The starting design was a 64-residue minibinder against a helix-turn-helix domain-containing protein from the Terrabacteria group.

Target sequence: MNDKNFIEELRQKREEYGVTQTRLAVACGISREYYNRIEKGKQPLNDELREVIEKQIERFNPQEPLFLLIDYFRVRFPTTDALKIIRDVLQLKADYMLYEDFGKYGYESKYVLGDINIMCSMQEHLGVLLELKGRGCRQMES

Starting design: MFRLTLTDDDGSEVEVEVDLEVSSIPELFRSLRRLTLPVPGTGRLEIIDHPFFEVDKARIRLER

The predicted pose of the binder on its target:
């Protein structure tokens, strides 16, 4: 596909998807002004940048589903019954978890399974705290 | 009731409220993953008036 055909199809697709030049440019790692010069045919377009634009614009296609990923999750449960939370709310088996007699954030202890951490306290206002960082979020999904 | 505050790459924010019935954290994650949302981006998740748990902090992103 030559540059003129690519640019015309790119502009039409961007407008069809309802995405601004600013948003597409940011997704491609370039300024809006640089992107505008590309769309106007006033900027040479190398193959590497063309491939980036082709990949990034499809992320805005309203006909394709977007998937929500949680990358950090911290939630407190208003109870001190950690075993109930582990079994019923987290659907984990406490027998497979490591118990440690120290916690984080002022909690007294925790249960650990890989990158899933469940902080426990006898203090009702602290309750049970679940903290999932990136890998822990992926564990919770499986 | 969940509130998603999505921030795209140019700093624009969109709020989306979703009514999900979930009883476990794995179910919550699966249900959120099935949502169709208007733009890719990053954001935060707030839980509004849920009887069971309090989200202290959450970060999200959207991808294809």
């Amino acid at each position: 596909m030559n540059d003129k055909n690519f640019i015309e199809e790119l502009r039409q697709k961007r407008e069809e998807y309802g995405v601004t030049q600013t948003r597409l440019a940011v997704a491609c790692g370039i300024s809006r002004e640089y992107y505008n010069r590309i769309e106007k045919g006033k900027q040479p377009l190398n193959d590497e940048l063309r491939e980036v634009i082709e990949k990034q614009i499809e992320r805005f296609n309203p006909q394709e589903p977007l998937f929500l990923l949680i990358d950090y999750f911290r939630v407190r449960f208003p109870t001190t019954d950690a075993l109930k939370i582990i079994r019923d709310v987290l659907q984990l088996k406490a027998d497979y978890m490591l118990y440690e007699d120290f916690g984080k954030y002022g909690y007294e202890s925790k249960y650990v399974l890989g990158d899933i951490n469940i902080m426990c306290s006898m203090q009702e206002h602290l309750g049970v705290l679940l903290e999932l960082k990136g890998r822990g979020c992926r564990q919770m999904e499986s | 009731m969940f509130r998603l505050t999505l921030t795209d790459d140019d700093g624009s924010e969109v709020e989306v409220e979703v009514d999900l019935e979930v009883s476990s954290i794995p179910e919550l994650f699966r249900s959120l993953r099935r949502l169709t949302l208007p733009v890719p981006g990053t954001g935060r998740l707030e839980i509004i008036d849920h009887p069971f748990f309090e989200v202290d902090k959450a970060r999200i992103r959207l991808e294809r």

The binder sat on the target in two ways. Its fourth strand, around Glu54 to Glu63, ran alongside the target's strand from Phe67 to Arg76, joined by backbone hydrogen bonds. Its first helix laid Ile25, Pro26, Leu28 and Phe29 against a greasy patch that included the target's Ile70, Phe73, Leu90 and Met140.

All the structures and binding changes we will discuss were predicted by computer, and none was observed in an experiment. Each round mutated the best design so far, the incumbent, and was judged against it.

## Round 1: P26S, F52H, R61Y

Pro26, in the binder's helix, rested on the target's Leu90, Gln91 and Met140. Phe52, in a loop, touched target Val89, and the strand residue Arg61 formed a salt bridge with target Asp71. Replacing all three was predicted to impair binding. Ser26 and His52 only grazed the target, and Tyr61 kept the backbone pairing without the salt bridge. Any of these losses could have mattered.

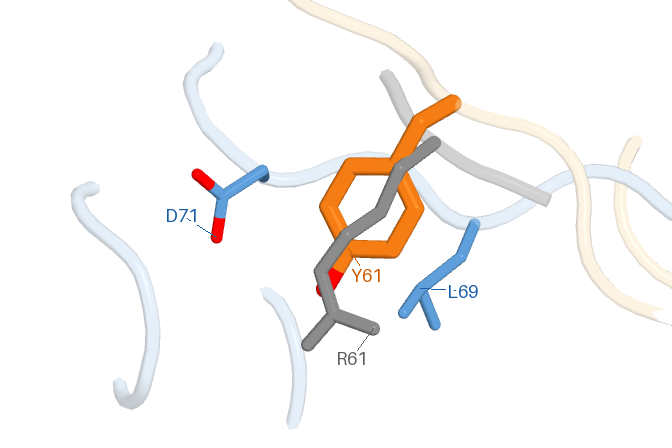
R61Y beside the target's Leu69 and Asp71, with the old side chain gray, the new one orange and target residues blue. Only one of the repeated predictions is pictured each time, with dashes for its possible hydrogen bonds; only those that persist from model to model count as bonds in the text.

## Round 2: L45F, E63P, R64L

The binder's Leu45 brushed target Phe73, Glu63 paired with the backbone of target Phe67, and Arg64 hydrogen-bonded to target Glu58 and Arg59. By the model, the variant was far less likely to bind, and it had no dependable pose. Proline is one suspect, since it lacks the backbone hydrogen that strand pairing uses.

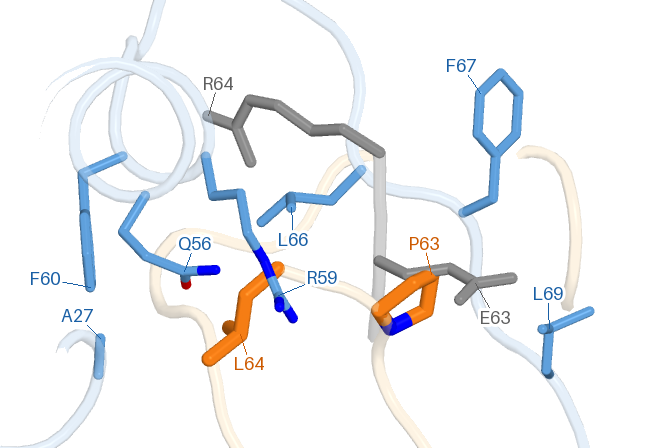
R64L and E63P laid onto the earlier pose, near target Arg59, Leu66, Phe67 and Leu69.

## Round 3: L28R

Leu28, in the binder's helix, lay against target Phe73. This single mutation was predicted to impair binding severely, and the model could no longer place the binder confidently. Arginine probably pushed a charge into a hydrophobic contact with nothing to balance it.

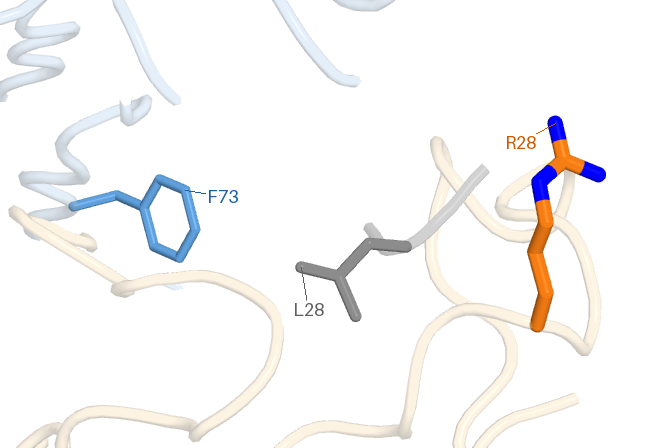
L28R laid onto the earlier pose, beside target Phe73.

## Round 4: D8S, F29Y, A58L

The binder's Asp8 formed a salt bridge with target Arg23, and Ala58 faced target Phe73. Phe29 nestled among the target's Ile70, Phe73, Leu132, Cys137, Met140 and Glu141. Together, the mutations made binding much less likely, by the model. No reliable pose emerged, so crowding from the added hydroxyl or the larger leucine remained a guess.

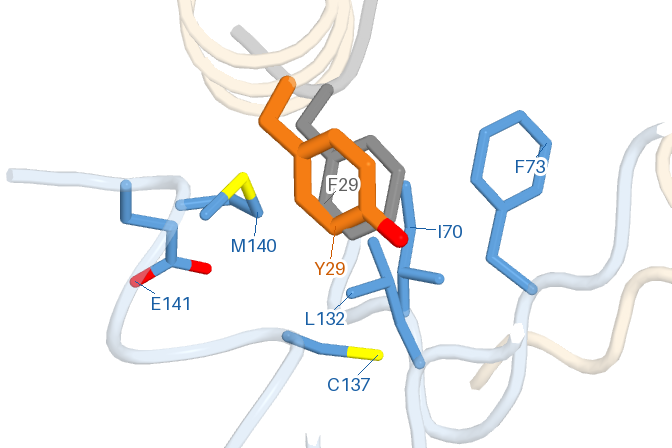
F29Y among target Ile70, Phe73, Leu132, Cys137, Met140 and Glu141.

## Round 5: F52I

Here the binder's Phe52, which leaned on target Val89, changed alone. Predicted binding was essentially unchanged, and the incumbent stayed. Isoleucine kept Val89 and also reached target Phe77, suggesting that a branched hydrophobic side chain served as well as a ring.

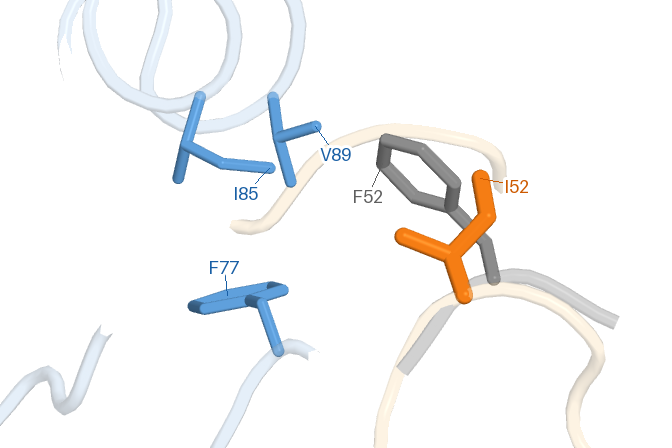
F52I with target Phe77, Ile85 and Val89.

## Round 6: F29H, P40Q, E63Y

These mutations took in the binder's Phe29 in its pocket, Pro40 against target Phe60 and Leu66, and Glu63, which touched target Leu69 from the paired strand. The model predicted a steep loss of binding and found no convincing pose. Histidine may have been too polar for the pocket, though it was not tested alone.

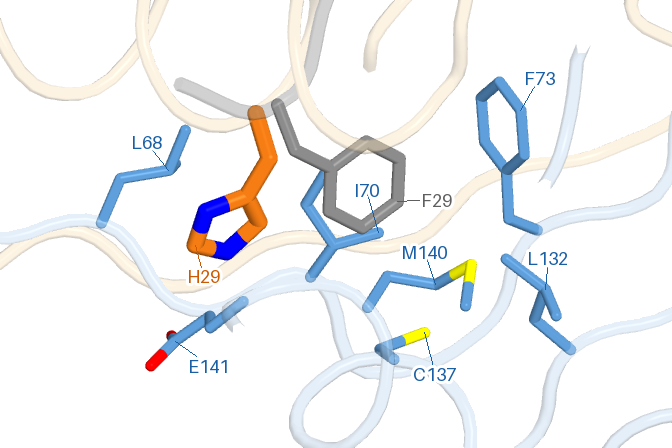
F29H with target residues including Ile70, Phe73 and Met140.

## Round 7: F29T

Now only the binder's Phe29 changed, its ring among target Ile70, Phe73 and Met140 giving way to threonine. The variant was far less likely to bind, by the model, with no trustworthy pose. This time we can blame one position: a small, polar side chain presumably left the hydrophobic pocket unfilled.

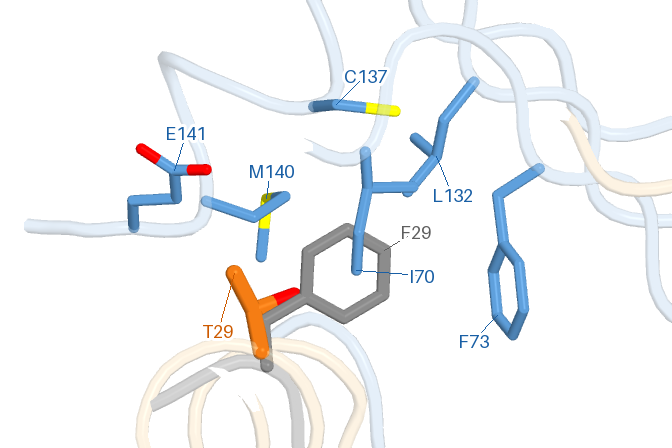
F29T with target residues including Phe73, Leu132 and Cys137.

## Round 8: S24H, P26V, F52W

The binder's Ser24 touched target Val89 and Gln91, Pro26 sat nearby on target Leu90, and Phe52 also met Val89. Enlarging all three was predicted to impair binding greatly. Without a settled pose, we can only suppose that the extra bulk crowded this corner or that the helix missed its proline.

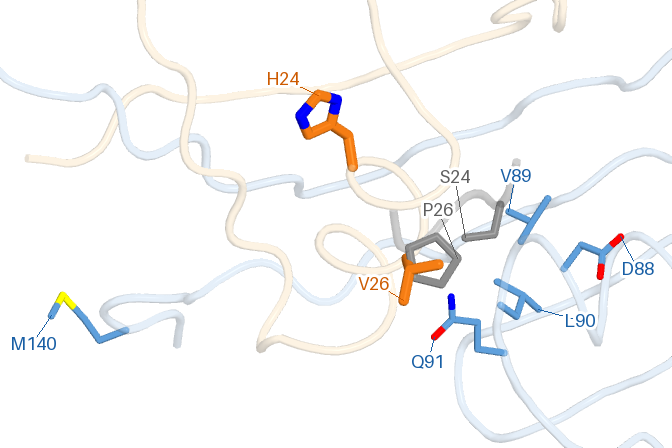
P26V and S24H near target Val89, Leu90, Gln91 and Met140.

## Round 9: S24T, F52I, K57E

The binder's Ser24 and Phe52 both bordered target Val89, while Lys57 lay on target Tyr72 and paired with the backbone of target Arg74. The combination was predicted to improve binding and became the incumbent. Thr24 kept serine's contacts, Ile52 added target Phe77, and Glu57 formed a salt bridge with Arg74. Since F52I alone had been neutral, reversing a positive charge beside that arginine is an attractive explanation, although S24T may have contributed.

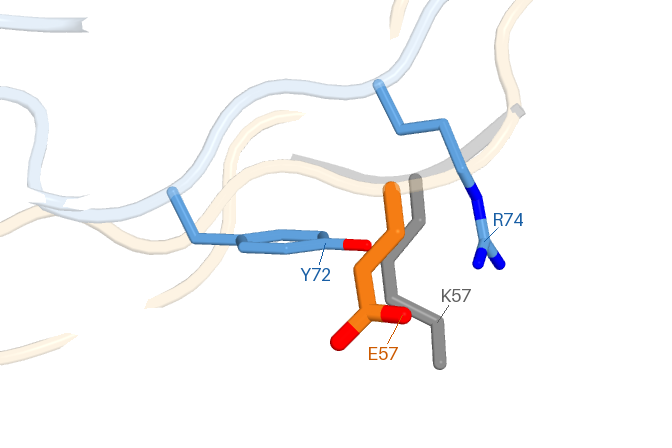
K57E beside target Tyr72 and Arg74.

## Round 10: R33H, T36P, L62V

In the new incumbent, the binder's Arg33 skimmed target Leu66 and Leu68, Thr36 had no lasting contact, and Leu62 rested on Leu68. By the model, this variant was more likely to bind, and all three mutations were carried forward. His33 met target Phe67 and hydrogen-bonded to the backbone of Leu68, while Val62 touched both leucines. Pro36 stayed clear of the target but may have stiffened its loop. The credit could not be divided.

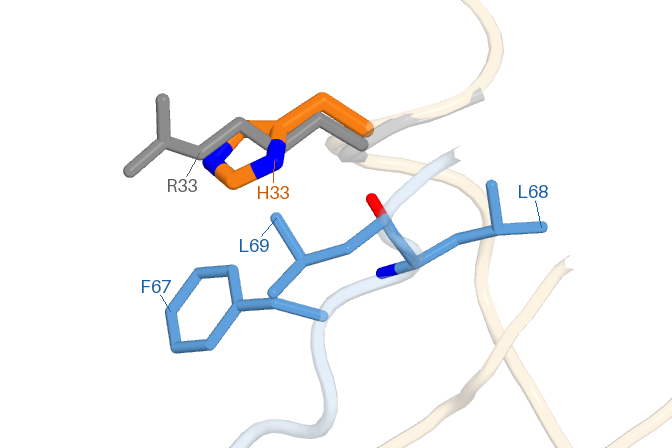
R33H beside target Phe67, Leu68 and Leu69.

## Round 11: V62E

The binder's new Val62 sat against target Leu66 and Leu68. Glutamate there was predicted to impair binding sharply. It gained a salt bridge with target Arg59 but lost Leu68, and binder Arg64 lost contacts too. Apparently an ion pair could not repay the loss of hydrophobic packing.

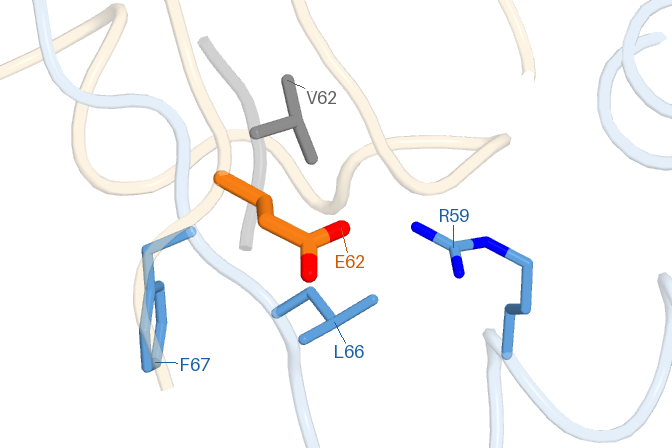
V62E near target Arg59, Leu66 and Phe67, with the old binder laid onto the new pose.

## Round 12: L4F, L37Q, E63Y

The binder's Leu4 touched target Leu68, its loop residue Leu37 covered target Leu66 through Leu68, and Glu63 paired with target Phe67. The resulting design was less likely to bind, by the model. Phe4 kept its contact and Tyr63 added packing on Phe67 and target Leu69, but Gln37 lost Phe67. A polar amide on this oily surface may have outweighed the additions.

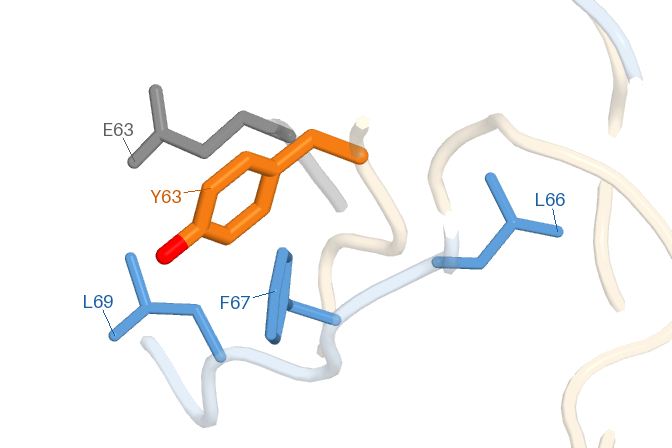
E63Y beside target Leu66, Phe67 and Leu69.

## Round 13: D56E

Asp56, on the binder's pairing strand, held target Arg74 through both backbone hydrogen bonding and a salt bridge. Lengthening it by one carbon was predicted to improve binding, giving us a new incumbent. Glu56 kept those contacts and added a salt bridge with target Arg76. The longer reach probably let one carboxylate serve both arginines.

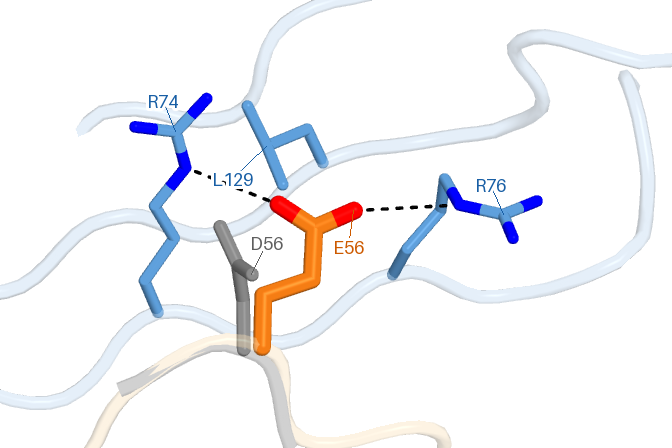
D56E with target Arg74, Arg76 and Leu129.

## Round 14: S23R

The binder's Ser23, in the loop before the helix, scarcely met target Val89. Arginine made no appreciable difference to predicted binding and was not kept. It was just as peripheral as serine, which likely explains the tolerance.

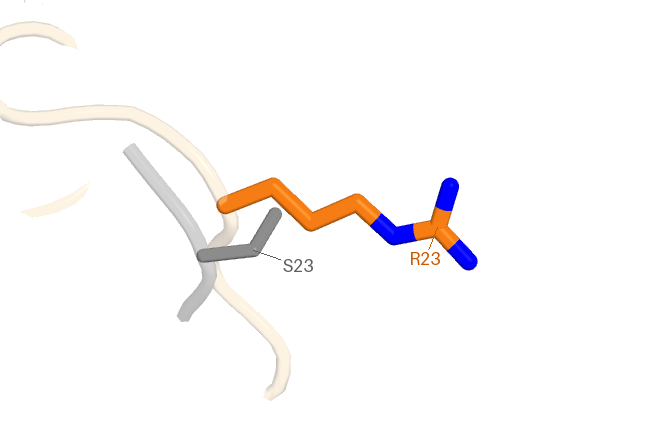
S23R, with no target residue close enough to draw.

## Round 15: D9T, T24N, R61M

The binder's Asp9 grazed target Arg23, Thr24 touched target Val89 and Gln91, and Arg61 bridged to target Asp71, despite the like charge of target Arg138 nearby. These mutations were predicted to impair binding. Thr9 remained marginal and Asn24 kept its contacts, but Met61 retained only backbone pairing. As in round 1, losing the Asp71 salt bridge was a plausible cause, again not isolated.

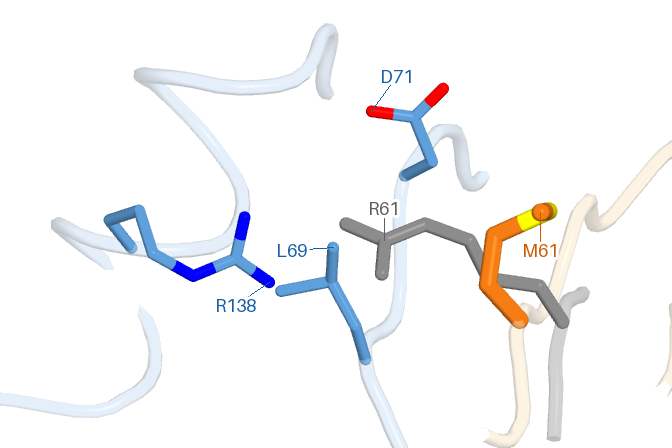
R61M near target Leu69, Asp71 and Arg138.

## Round 16: L32T, L35K, F53N

The binder's Leu32 lightly touched target Leu68 and Ile70, Leu35 brushed target Leu66, and Phe53 lay on target Phe77. With all three made polar, binding was far less likely, by the model. Lys35 and Asn53 held no steady contact, Thr32 only skimmed target Phe67, and binder His33 lost its hold. The original residues may have supported the binder's fold as well as the interface.

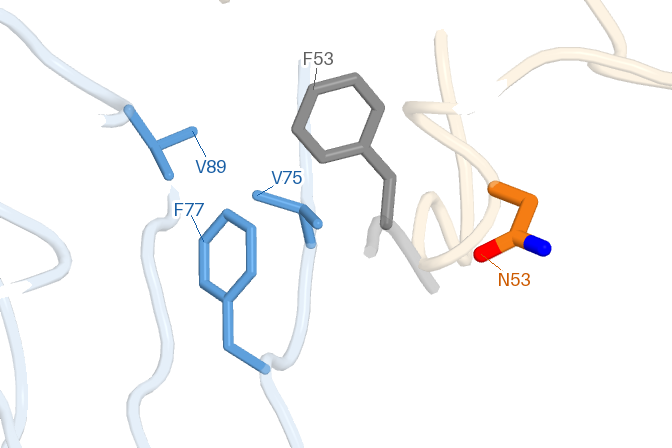
F53N near target Val75, Phe77 and Val89.

## Round 17: E56D, V62L, E63R

The binder's Glu56 bridged target Arg74 and Arg76, Val62 touched target Leu66 and Leu68, and Glu63 paired with target Phe67. Two reversions and a charge reversal were predicted to impair binding heavily. Asp56 lost Arg76 and Leu62 lost Leu66, while Arg63 kept its pairing and touched target Leu69. Round 13 suggests that shortening residue 56 explained part of the drop.

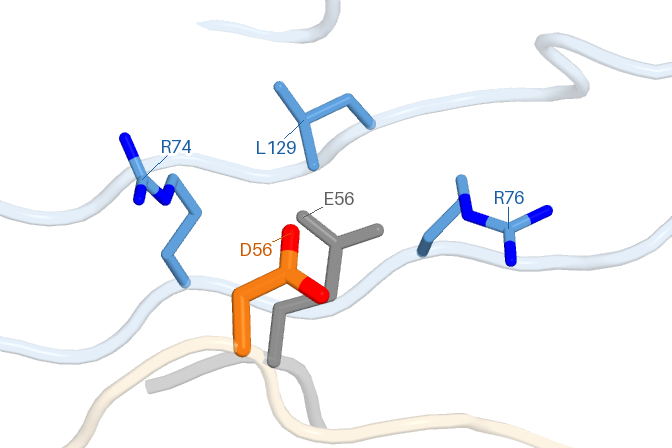
E56D with target Arg74, Arg76 and Leu129.

## Round 18: F29Y, V39K, E57H

The binder's Phe29 filled its pocket, Val39 lay at the fringe of target Leu66, and Glu57 sat by target Tyr72 and Arg74. The model judged this variant much less likely to bind. Tyr29 lost target Phe73 and Cys137, whereas Lys39 and His57 kept their predecessors' contacts. The hydroxyl may have displaced the ring, though removing an acid near Arg74 could also have hurt.

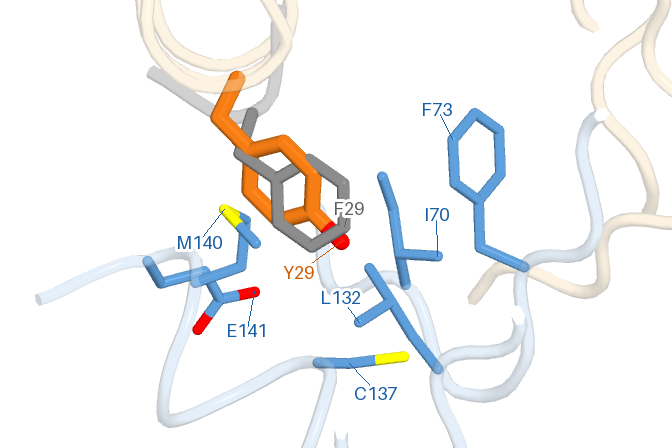
F29Y amid target residues including Ile70, Phe73, Cys137 and Met140.

## What the target wants

The best design overall came from round 13. It carried S24T, R33H, T36P, F52I, D56E, K57E and L62V, had a confidently modelled interface, and was predicted to bind far better than the start.

Final design: MFRLTLTDDDGSEVEVEVDLEVSTIPELFRSLHRLPLPVPGTGRLEIIDHPIFEVEEARIRVER

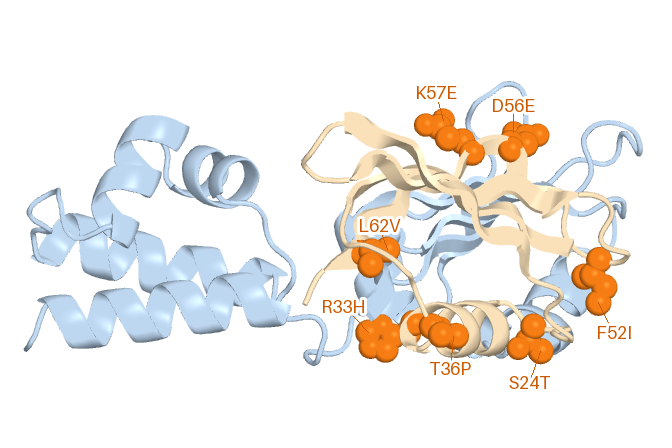
The final complex, with the target pale blue, the binder pale orange and side chains that differ from the start as orange spheres.

The predictions favor a binder that pairs a strand with the target's Phe67 to Arg76 and covers the neighboring hydrophobic patch with a helix. On that helix, Phe29 and Leu28 had the clearest support, each from a single mutation, and no variant replacing Phe29 succeeded. Binder Ile25 and Pro26 completed the packing, although Ile25 was never varied.

Along the binder's strand, the predictions favor acids facing target Arg74 and Arg76, especially glutamate at 56, and a hydrophobic residue such as valine at 62. More tentatively, they favor Glu57, Arg61 opposite target Asp71, His33 near the backbone of target Leu68, and hydrophobic residues at binder positions 37, 52 and 53.

By the model, the main things to avoid are a charge at binder position 28 or 62 and a small or polar residue at 29, with proline in the paired strand a likely hazard as well.